Substitutions in a nanobody against a NIPSNAP domain-containing protein

The target is a NIPSNAP domain-containing protein from Pseudomonadota, and the binder is a nanobody. Every structure and outcome here comes from computation, not from an assay.

Target sequence, possibly a single domain of the protein: MIVEMRTYSLTPGSVSKWLRLYEEKGFPVHKEILGNLIGYFHTEIGDVNEVIHMWGYESFEDRQQRRAQLAKHADWQAFLADALPILQTQQIKILSCATFSPIR

Starting design: QVQLVESGGGSVQAGGSLRLSCAASGQLIDSLNLGWFRQAPGKEREGVAALITLGLITYYADSVKGRFTVSLDNAKNTVYLQMNSLKPEDTALYYCAASLRRVPEPLRPSEYDYWGQGTQVTVSA

Predicted complex (target, then binder):
């Protein structure tokens, strides 16, 4: 399993708005298509206008296929139309699991 | 730091095709917002195509719609510009550009922080 960690910096003060919008409009289709949500977080101390979420995939090919399917989905496109104005930056890391990790 | 290297430029007759490549290093290609720009001699740099990777949302200048297509190859960490039905007015130095930030105006050069060196495209009548 590979893990994708996505870190989003949001417009200041917008974390609660982002989470409500995502839960209502984005999360159902996002989870249905990607399938393996490891965790979804927001920063309490540090960069407080930040959300971090992690997804597991079987392979890079699995990730590419699922993300392509997601991009075509009308509900996802509708979510992004509302969400992208709030998003300031994104950073992505693809992680390998350590052998001792409870998620592997 | 993001580094971008374009390739695939050259000379072609009108009606022909070329594919430009832009290899990224320092960041995953699908973590970047990407743009293709061009500059002809004596003209301002203009936006040609862009890709907002979060939703794979594409933008094209009116002058290239239906002829040019942007795409990603994650395995090679590369973005492509497929240019079909080329015209003499497409002759220019083509640049790849990237941003880690939101790009509200994807075809505007000022939205982008990282730039390649450019690759020349020449289309003869």
């Amino acid at each position: 399993m590979i893990v994708e960690m996505r870190t989003y910096s949001l417009t200041p003060g917008s974390v609660s708005k982002w989470l409500r919008l995502y839960e209502e409009k984005g999360f159902p289709v996002h989870k249905e298509i990607l399938g393996n949500l490891i965790g979804y977080f927001h920063t309490e101390i540090g960069d407080v206008n930040e959300v971090i979420h992690m997804w597991g995939y079987e392979s890079f090919e699995d990730r590419q296929q699922r993300r392509a399917q997601l991009a075509k989905h009308a509900d996802w496109q509708a979510f992004l139309a509302d969400a992208l104005p709030i998003l300031q930056t994104q950073q992505i890391k693809i992680l390998s699991c350590a052998t001792f990790s409870p998620i592997r | 730091q993001v580094q971008l290297v374009e390739s695939g430029g050259g000379s072609v007759q009108a009606g022909g095709s070329l594919r430009l490549s832009c290899a990224a290093s320092g960041q995953l290609i699908d973590s970047l917002n990407l743009g293709w720009f061009r500059q002809a001699p004596g003209k301002e740099r203009e936006g040609v195509a862009a890709l907002i990777t979060l939703g794979l949302i594409t933008y094209y200048a009116d002058s290239v719609k239906g002829r040019f297509t942007v795409s990603l190859d994650n395995a090679k960490n590369t973005v492509y510009l497929q240019m079909n039905s080329l015209k003499p007015e497409d002759t220019a130095l083509y640049y790849c550009a990237a941003s880690l930030r939101r790009v509200p105006e994807p075809l505007r050069p000022s939205e982008y922080d990282y730039w390649g060196q450019g690759t020349q495209v020449t289309v003869s009548a």

Residues are numbered sequentially along each chain, not by an antibody scheme.

The starting design sits against strands and helices of the target using all three of its binding loops. In CDR1, Leu28 packs on the target's Ile92 and Ile94, Ser31 rests on Ile92, and Asp30 forms a salt bridge with Arg63. In CDR2, Thr53 hydrogen bonds to the target's Gln90, while Leu54 meets its helical residues Leu80 and Leu84, and Leu56 meets Ala71. CDR3 follows a target strand: Leu100 pairs backbone to backbone with Gln90, Arg101 lies against Thr89, and Arg102 pairs with Gln88 and contacts Pro85.

Each candidate is the best design so far with one substitution.

Candidate 1. R102G, in CDR3, is predicted to render the binder far less sticky toward the target. Arg102 packs against the target's Pro85 and Gln88 and hydrogen bonds to the backbone of each. With glycine, no reliable bound structure emerges. Losing the side chain probably costs that packing and loosens the loop, since glycine leaves a backbone unusually free to move. Arg102 stays.

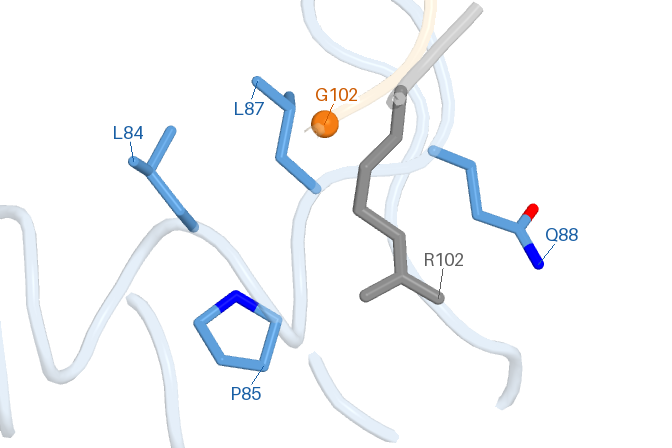
R102G near target residues Leu84, Pro85, Leu87 and Gln88, with the old side chain gray, the new one orange and the target's residues blue. Only one of the repeated predictions is pictured each time, with dashes for its possible hydrogen bonds; the text counts only contacts that most of the models share.

Candidate 2. Binding is next assessed for the L54H variant, in CDR2, which is predicted to bind far less strongly than the best design so far. Leu54 nestles against the target's Leu80 and Leu84, whereas the histidine variant cannot be placed with confidence. A flat, polar ring is plausibly a poor partner for these oily side chains. The substitution is dropped.

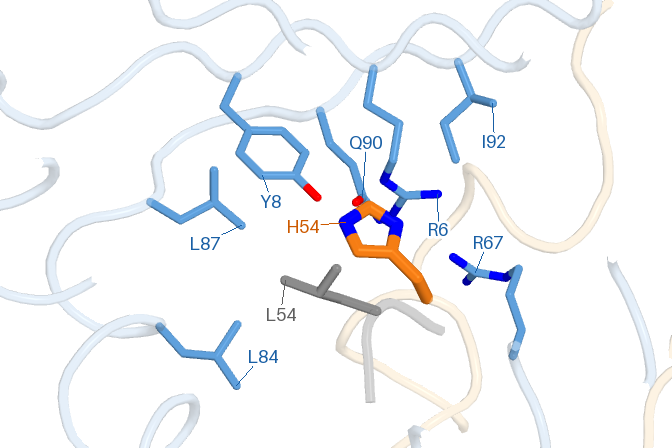
L54H, with the variant laid onto the earlier design's pose, among target residues including Tyr8, Leu84 and Leu87.

Candidate 3. The binder carrying L54I is predicted to outperform the best design so far. Ile54 packs on the same target residues as the leucine, Leu80 and Leu84, so the contacts alone do not explain the gain. Isoleucine is similarly hydrophobic but branches closer to the backbone, which may give a snugger fit. L54I is carried forward.

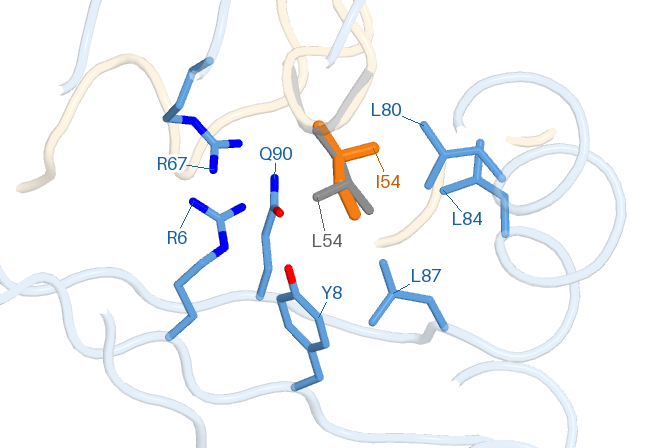
L54I among target residues including Tyr8, Leu80, Leu84 and Leu87.

Candidate 4. Relative to the best design so far, D30N in CDR1 makes the nanobody a much poorer predicted binder. Asp30 forms a salt bridge with the target's Arg63, and with asparagine the complex has no dependable arrangement. Asparagine has nearly the shape of aspartate without its charge, which suggests that this particular pose leans on the charge pair. Asp30 is kept.

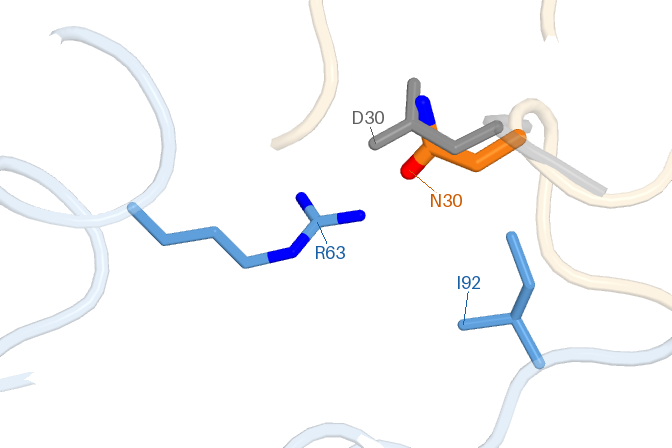
D30N beside target residues Arg63 and Ile92.

Candidate 5. When G55A is modeled in CDR2, the complex is greatly destabilized. Gly55 only grazes the target's Ala71 and Leu80, yet the alanine variant finds no convincing placement. Such light contacts do not account for the loss. In this pose, the loop may lack room for a methyl group or need a bend that glycine makes easily. Gly55 remains.

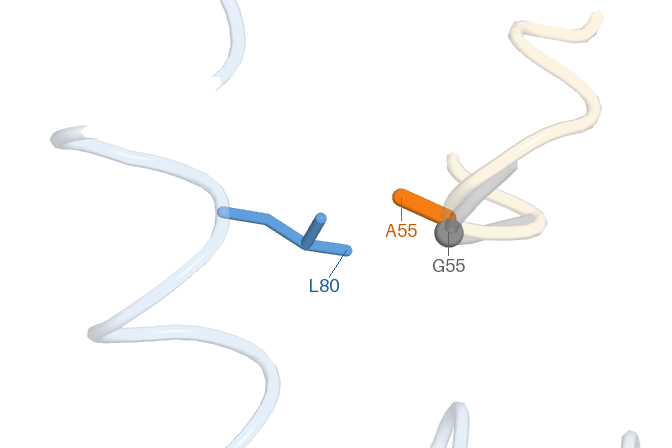
G55A next to the target's Leu80.

Candidate 6. R102Y leaves the binder's predicted stickiness about where it was. Tyr102 keeps the backbone pairing with the target's Gln88 and packs on Leu84, where arginine packs on Pro85 and Gln88. Elsewhere, the binder's Leu28 loses its contact with the target's Ile94. A large aromatic side chain seems able to supply comparable packing without a positive charge. With nothing gained, Arg102 stays.

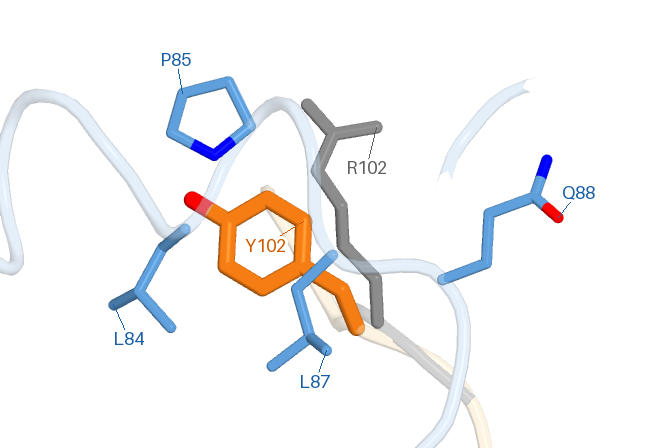
R102Y with target residues Leu84, Pro85, Leu87 and Gln88.

Candidate 7. The S31V variant, in CDR1, is predicted to bind more strongly than the best design so far. Ser31 packs on the target's Gln91 and Ile92, while Val31 instead makes a backbone hydrogen bond with Gln90, and its neighbors shift. The binder's Leu28 leaves the target's Ile92 and Ile94, and Ile29 moves onto Ile92. Asp30 gives up its salt bridge with Arg63 to pack on Gln91 and hydrogen bond to the backbone of Ile92. Valine favors an extended backbone, so the gain may come from reseating the loop along the target strand. S31V is carried forward alongside L54I.

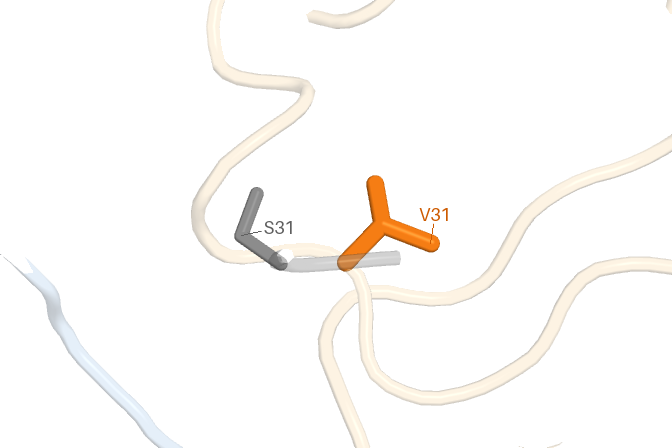
S31V, with the old binder laid onto the new pose and no target residue close enough to be drawn.

Candidate 8. The binder carrying D30E is predicted to fall far short of the best design so far. Glu30 still packs on the target's Gln91, but the hydrogen bond from Asp30 to the backbone of Ile92 is gone. The charge is unchanged, so the likely problem is length: an extra methylene can carry the polar group past its partner. Asp30 is retained.

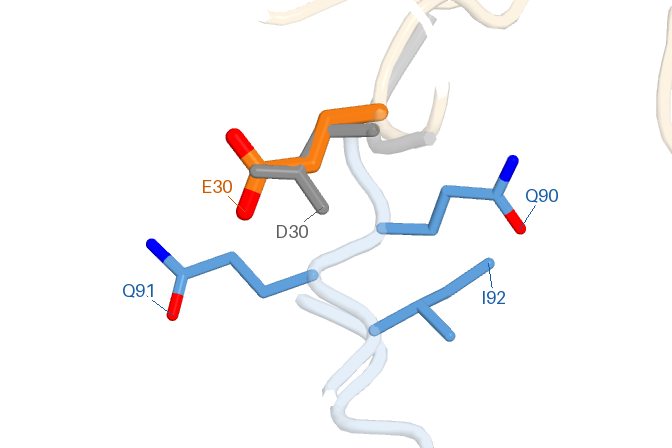
D30E beside target residues Gln90, Gln91 and Ile92.

Candidate 9. G55A, now tried with Val31 in place, gives a predicted binder about equivalent to the best design so far. Ala55 brushes the target's Trp76 and Gln77 as well as Ala71 and Leu80. The binder's Ile54 leaves the target's Tyr8, on which it now normally packs, and gains a backbone hydrogen bond with Trp76, while the binder's Ile57 settles on Gln77. Unlike in candidate 5, CDR2 apparently adjusts to the methyl group, so tolerance depends on the rest of the design. Gly55 is kept.

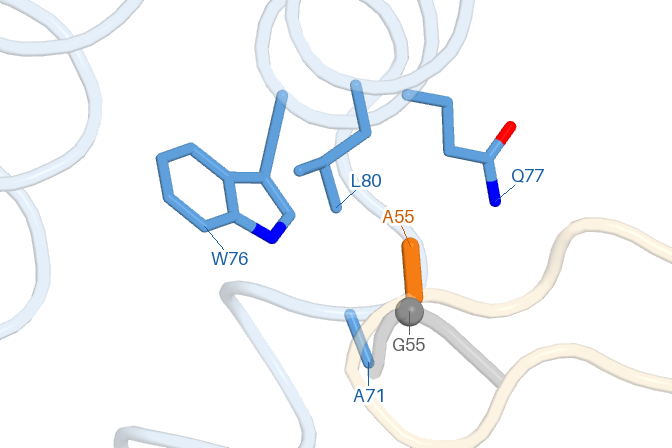
G55A with target residues Ala71, Trp76, Gln77 and Leu80.

Candidate 10. When R102I is modeled, the complex is destabilized. In the best design so far, Arg102 packs on the target's Leu84, Pro85 and Leu87 and hydrogen bonds to their backbones. Ile102 retains only the packing on Leu87 and the backbone pairing with Gln88. It is probably too short to cover the end of the target helix, which both arginine and, in the earlier design, tyrosine reach. Arg102 stays.

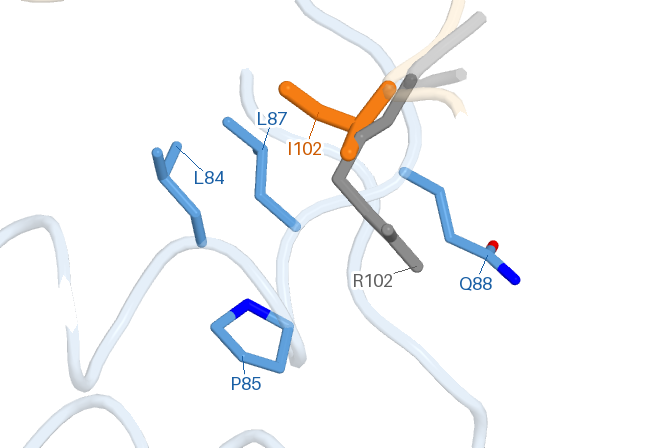
R102I near target residues Leu84, Pro85, Leu87 and Gln88.

Candidate 11. D30N, this time in the design containing Val31, renders the binder no more or less sticky in the prediction. Like aspartate, Asn30 packs on the target's Gln91 and hydrogen bonds to the backbone of Ile92. The contrast with candidate 4 suggests that, once the salt bridge is gone, this position needs a short polar side chain but no longer a charge. Asp30 remains.

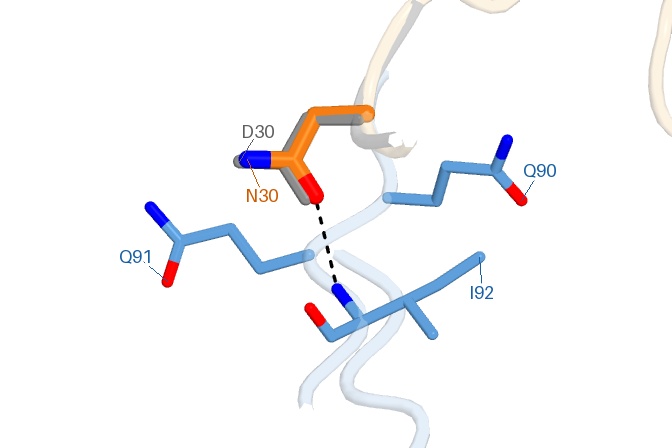
D30N alongside target residues Gln90, Gln91 and Ile92.

Candidate 12. Binding is assessed for the R101S variant, in CDR3, and is predicted to be about as strong as in the best design so far. Arginine and serine both make only glancing contact with the target's Gln88 and Thr89. The long, charged side chain seems to add little here, even though its neighbor Arg102 is closely engaged. The substitution is not adopted.

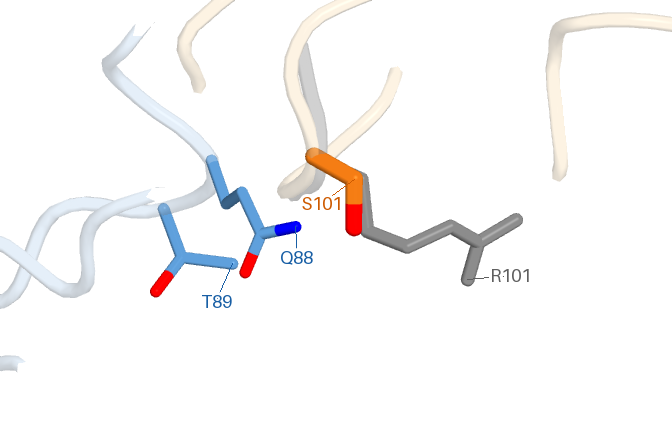
R101S next to target residues Gln88 and Thr89.

Candidate 13. The binder carrying I57L, in CDR2, roughly matches the best design so far in predicted binding. Ile57 skims the target's Leu80 and Leu84, and Leu57 skims just Leu84. Exchanging these isomers matters at position 54, but here the side chain is probably too loosely engaged for its branching to count. Ile57 is kept.

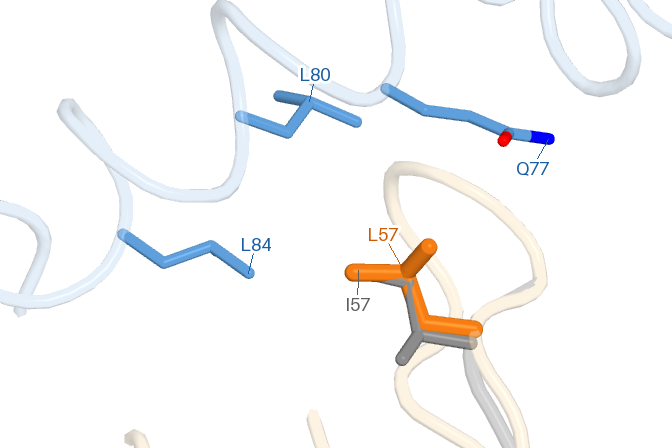
I57L with target residues Gln77, Leu80 and Leu84.

Candidate 14. Relative to the best design so far, L100Y in CDR3 yields an essentially equivalent predicted binder. Leu100 now has only faint contact with the target's Gln88 and Thr89, and tyrosine adds an equally faint one with Gln90. The ring appears to find no surface to settle against, so its extra bulk brings no benefit. Leu100 stays.

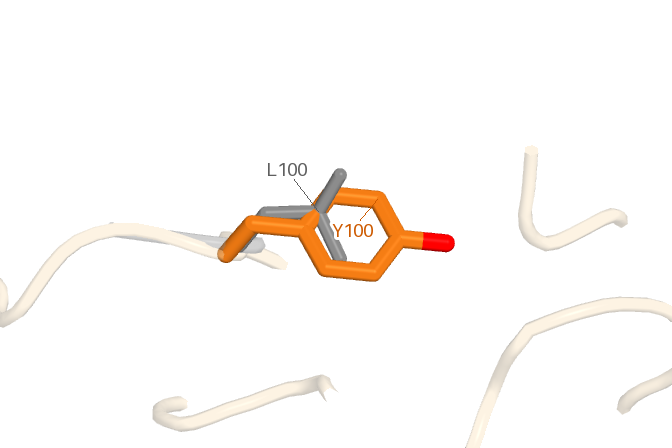
L100Y, with no target residue close enough to be drawn.

Candidate 15. When G55R is modeled, the complex is severely destabilized. Glycine sits lightly against the target's Ala71 and Leu80, whereas arginine leaves no trustworthy pose to inspect. Alanine is tolerated in this same design only with a rearrangement of contacts, so a long, charged side chain probably exceeds the space available. Gly55 is retained.

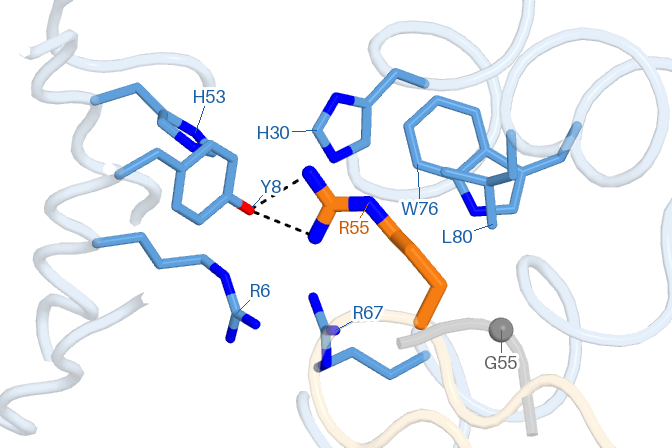
G55R among target residues including Arg6, Tyr8, Arg67, Trp76 and Leu80.

Candidate 16. D30V is predicted to make the binder much less sticky toward the target. Val30 preserves the packing on the target's Gln91, but its nonpolar side chain cannot supply the hydrogen bond to the backbone of Ile92. Valine and glutamate both lose this bond and fare badly, while asparagine keeps it and holds level, which points to the bond as the important feature. Asp30 stays.

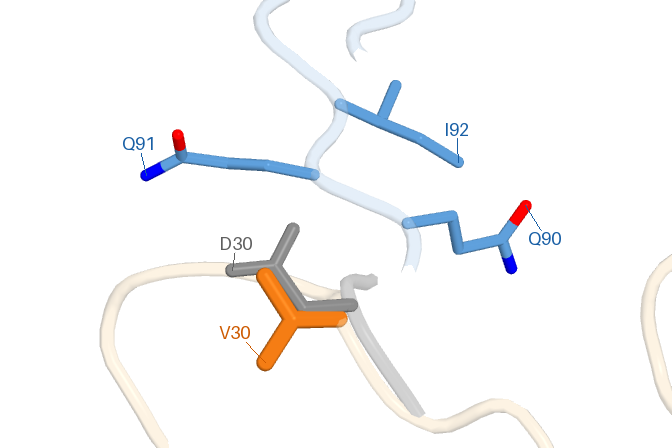
D30V beside target residues Gln90, Gln91 and Ile92.

Candidate 17. The I29M variant, in CDR1, is predicted to bind about as strongly as the best design so far. Met29 packs on the target's Ile92 and Ile94, just as Ile29 does. This hydrophobic patch seems to accept either a branched or a flexible side chain, provided it is nonpolar and large enough. Ile29 is kept.

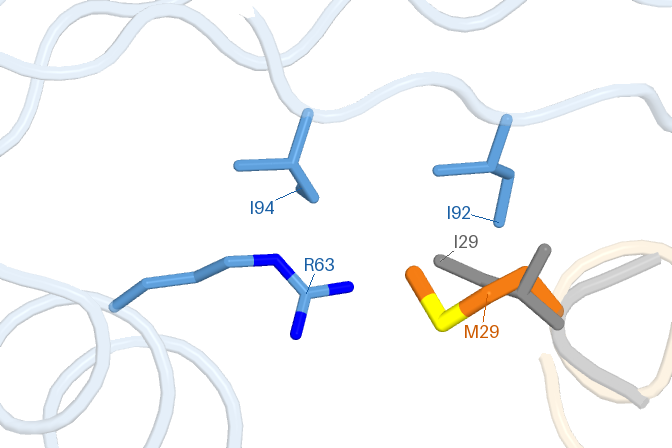
I29M near target residues Arg63, Ile92 and Ile94.

Candidate 18. The binder carrying I29T is predicted to underperform the best design so far. Where isoleucine packs on the target's Ile92 and Ile94, Thr29 merely brushes Gln90 and Ile92. The binder's Ile54 also loses its contact with the target's Tyr8. Threonine branches like isoleucine but is smaller and more polar, and probably covers the patch too poorly. The substitution is discarded.

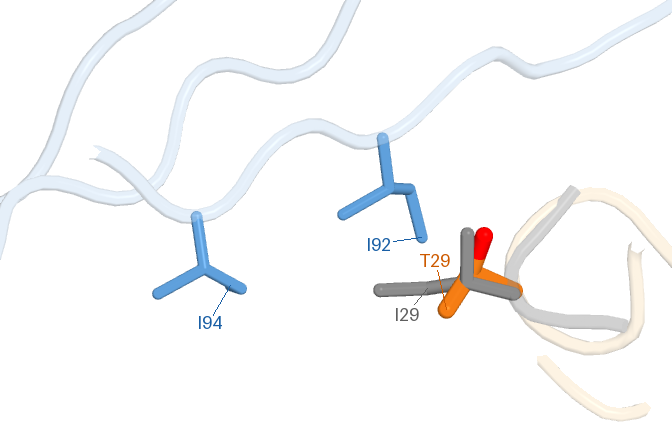
I29T with target residues Ile92 and Ile94.

The best design overall is candidate 7, which combines L54I and S31V. It is predicted to bind far better than the starting design, although its modeled interface is only moderately certain.

Final design: QVQLVESGGGSVQAGGSLRLSCAASGQLIDVLNLGWFRQAPGKEREGVAALITIGLITYYADSVKGRFTVSLDNAKNTVYLQMNSLKPEDTALYYCAASLRRVPEPLRPSEYDYWGQGTQVTVSA

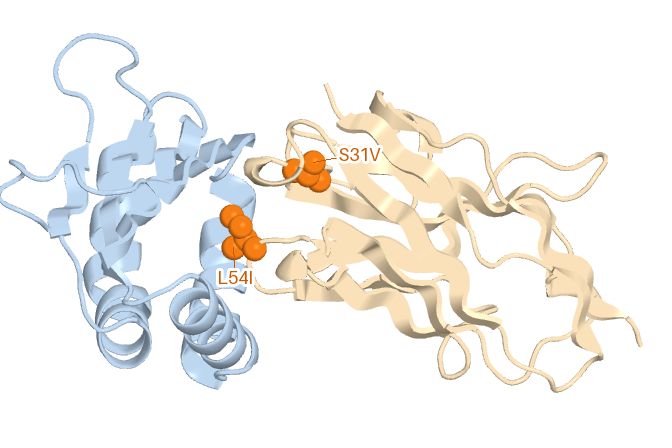
The whole final complex, with the target pale blue, the binder pale orange and the side chains that differ from the start as orange spheres.

The predictions favor a binder that hydrogen bonds along the target strand from Gln88 to Ile92 and covers the hydrophobic surfaces nearby. In CDR1, they favor a sizable nonpolar residue at position 29, isoleucine or methionine, over the target's Ile92 and Ile94. Position 30 calls for aspartate or, with Val31 present, asparagine, to reach the backbone of Ile92. Valine is preferred to serine at position 31, where the backbone bonds with the target's Gln90.

In CDR2, the predictions favor isoleucine at position 54, finally resting on the target's Tyr8, and a very small residue at 55, most safely glycine. In CDR3, position 102 pairs with the target's Gln88 and does best with a large side chain that reaches the helix end around Leu84 and Pro85. Arginine serves, and tyrosine matches it in an earlier design. The binder's Leu32, Ile52, Thr53 and Leu56 also contact the target but are untested, while positions 57, 100 and 101 are indifferent to the substitutions tried.

The predictions argue against threonine at 29, glutamate or valine at 30, histidine at 54, arginine at 55, and glycine or isoleucine at 102. They also caution against assuming that a result transfers between designs, since D30N and G55A are both heavily penalized before S31V and tolerated after it.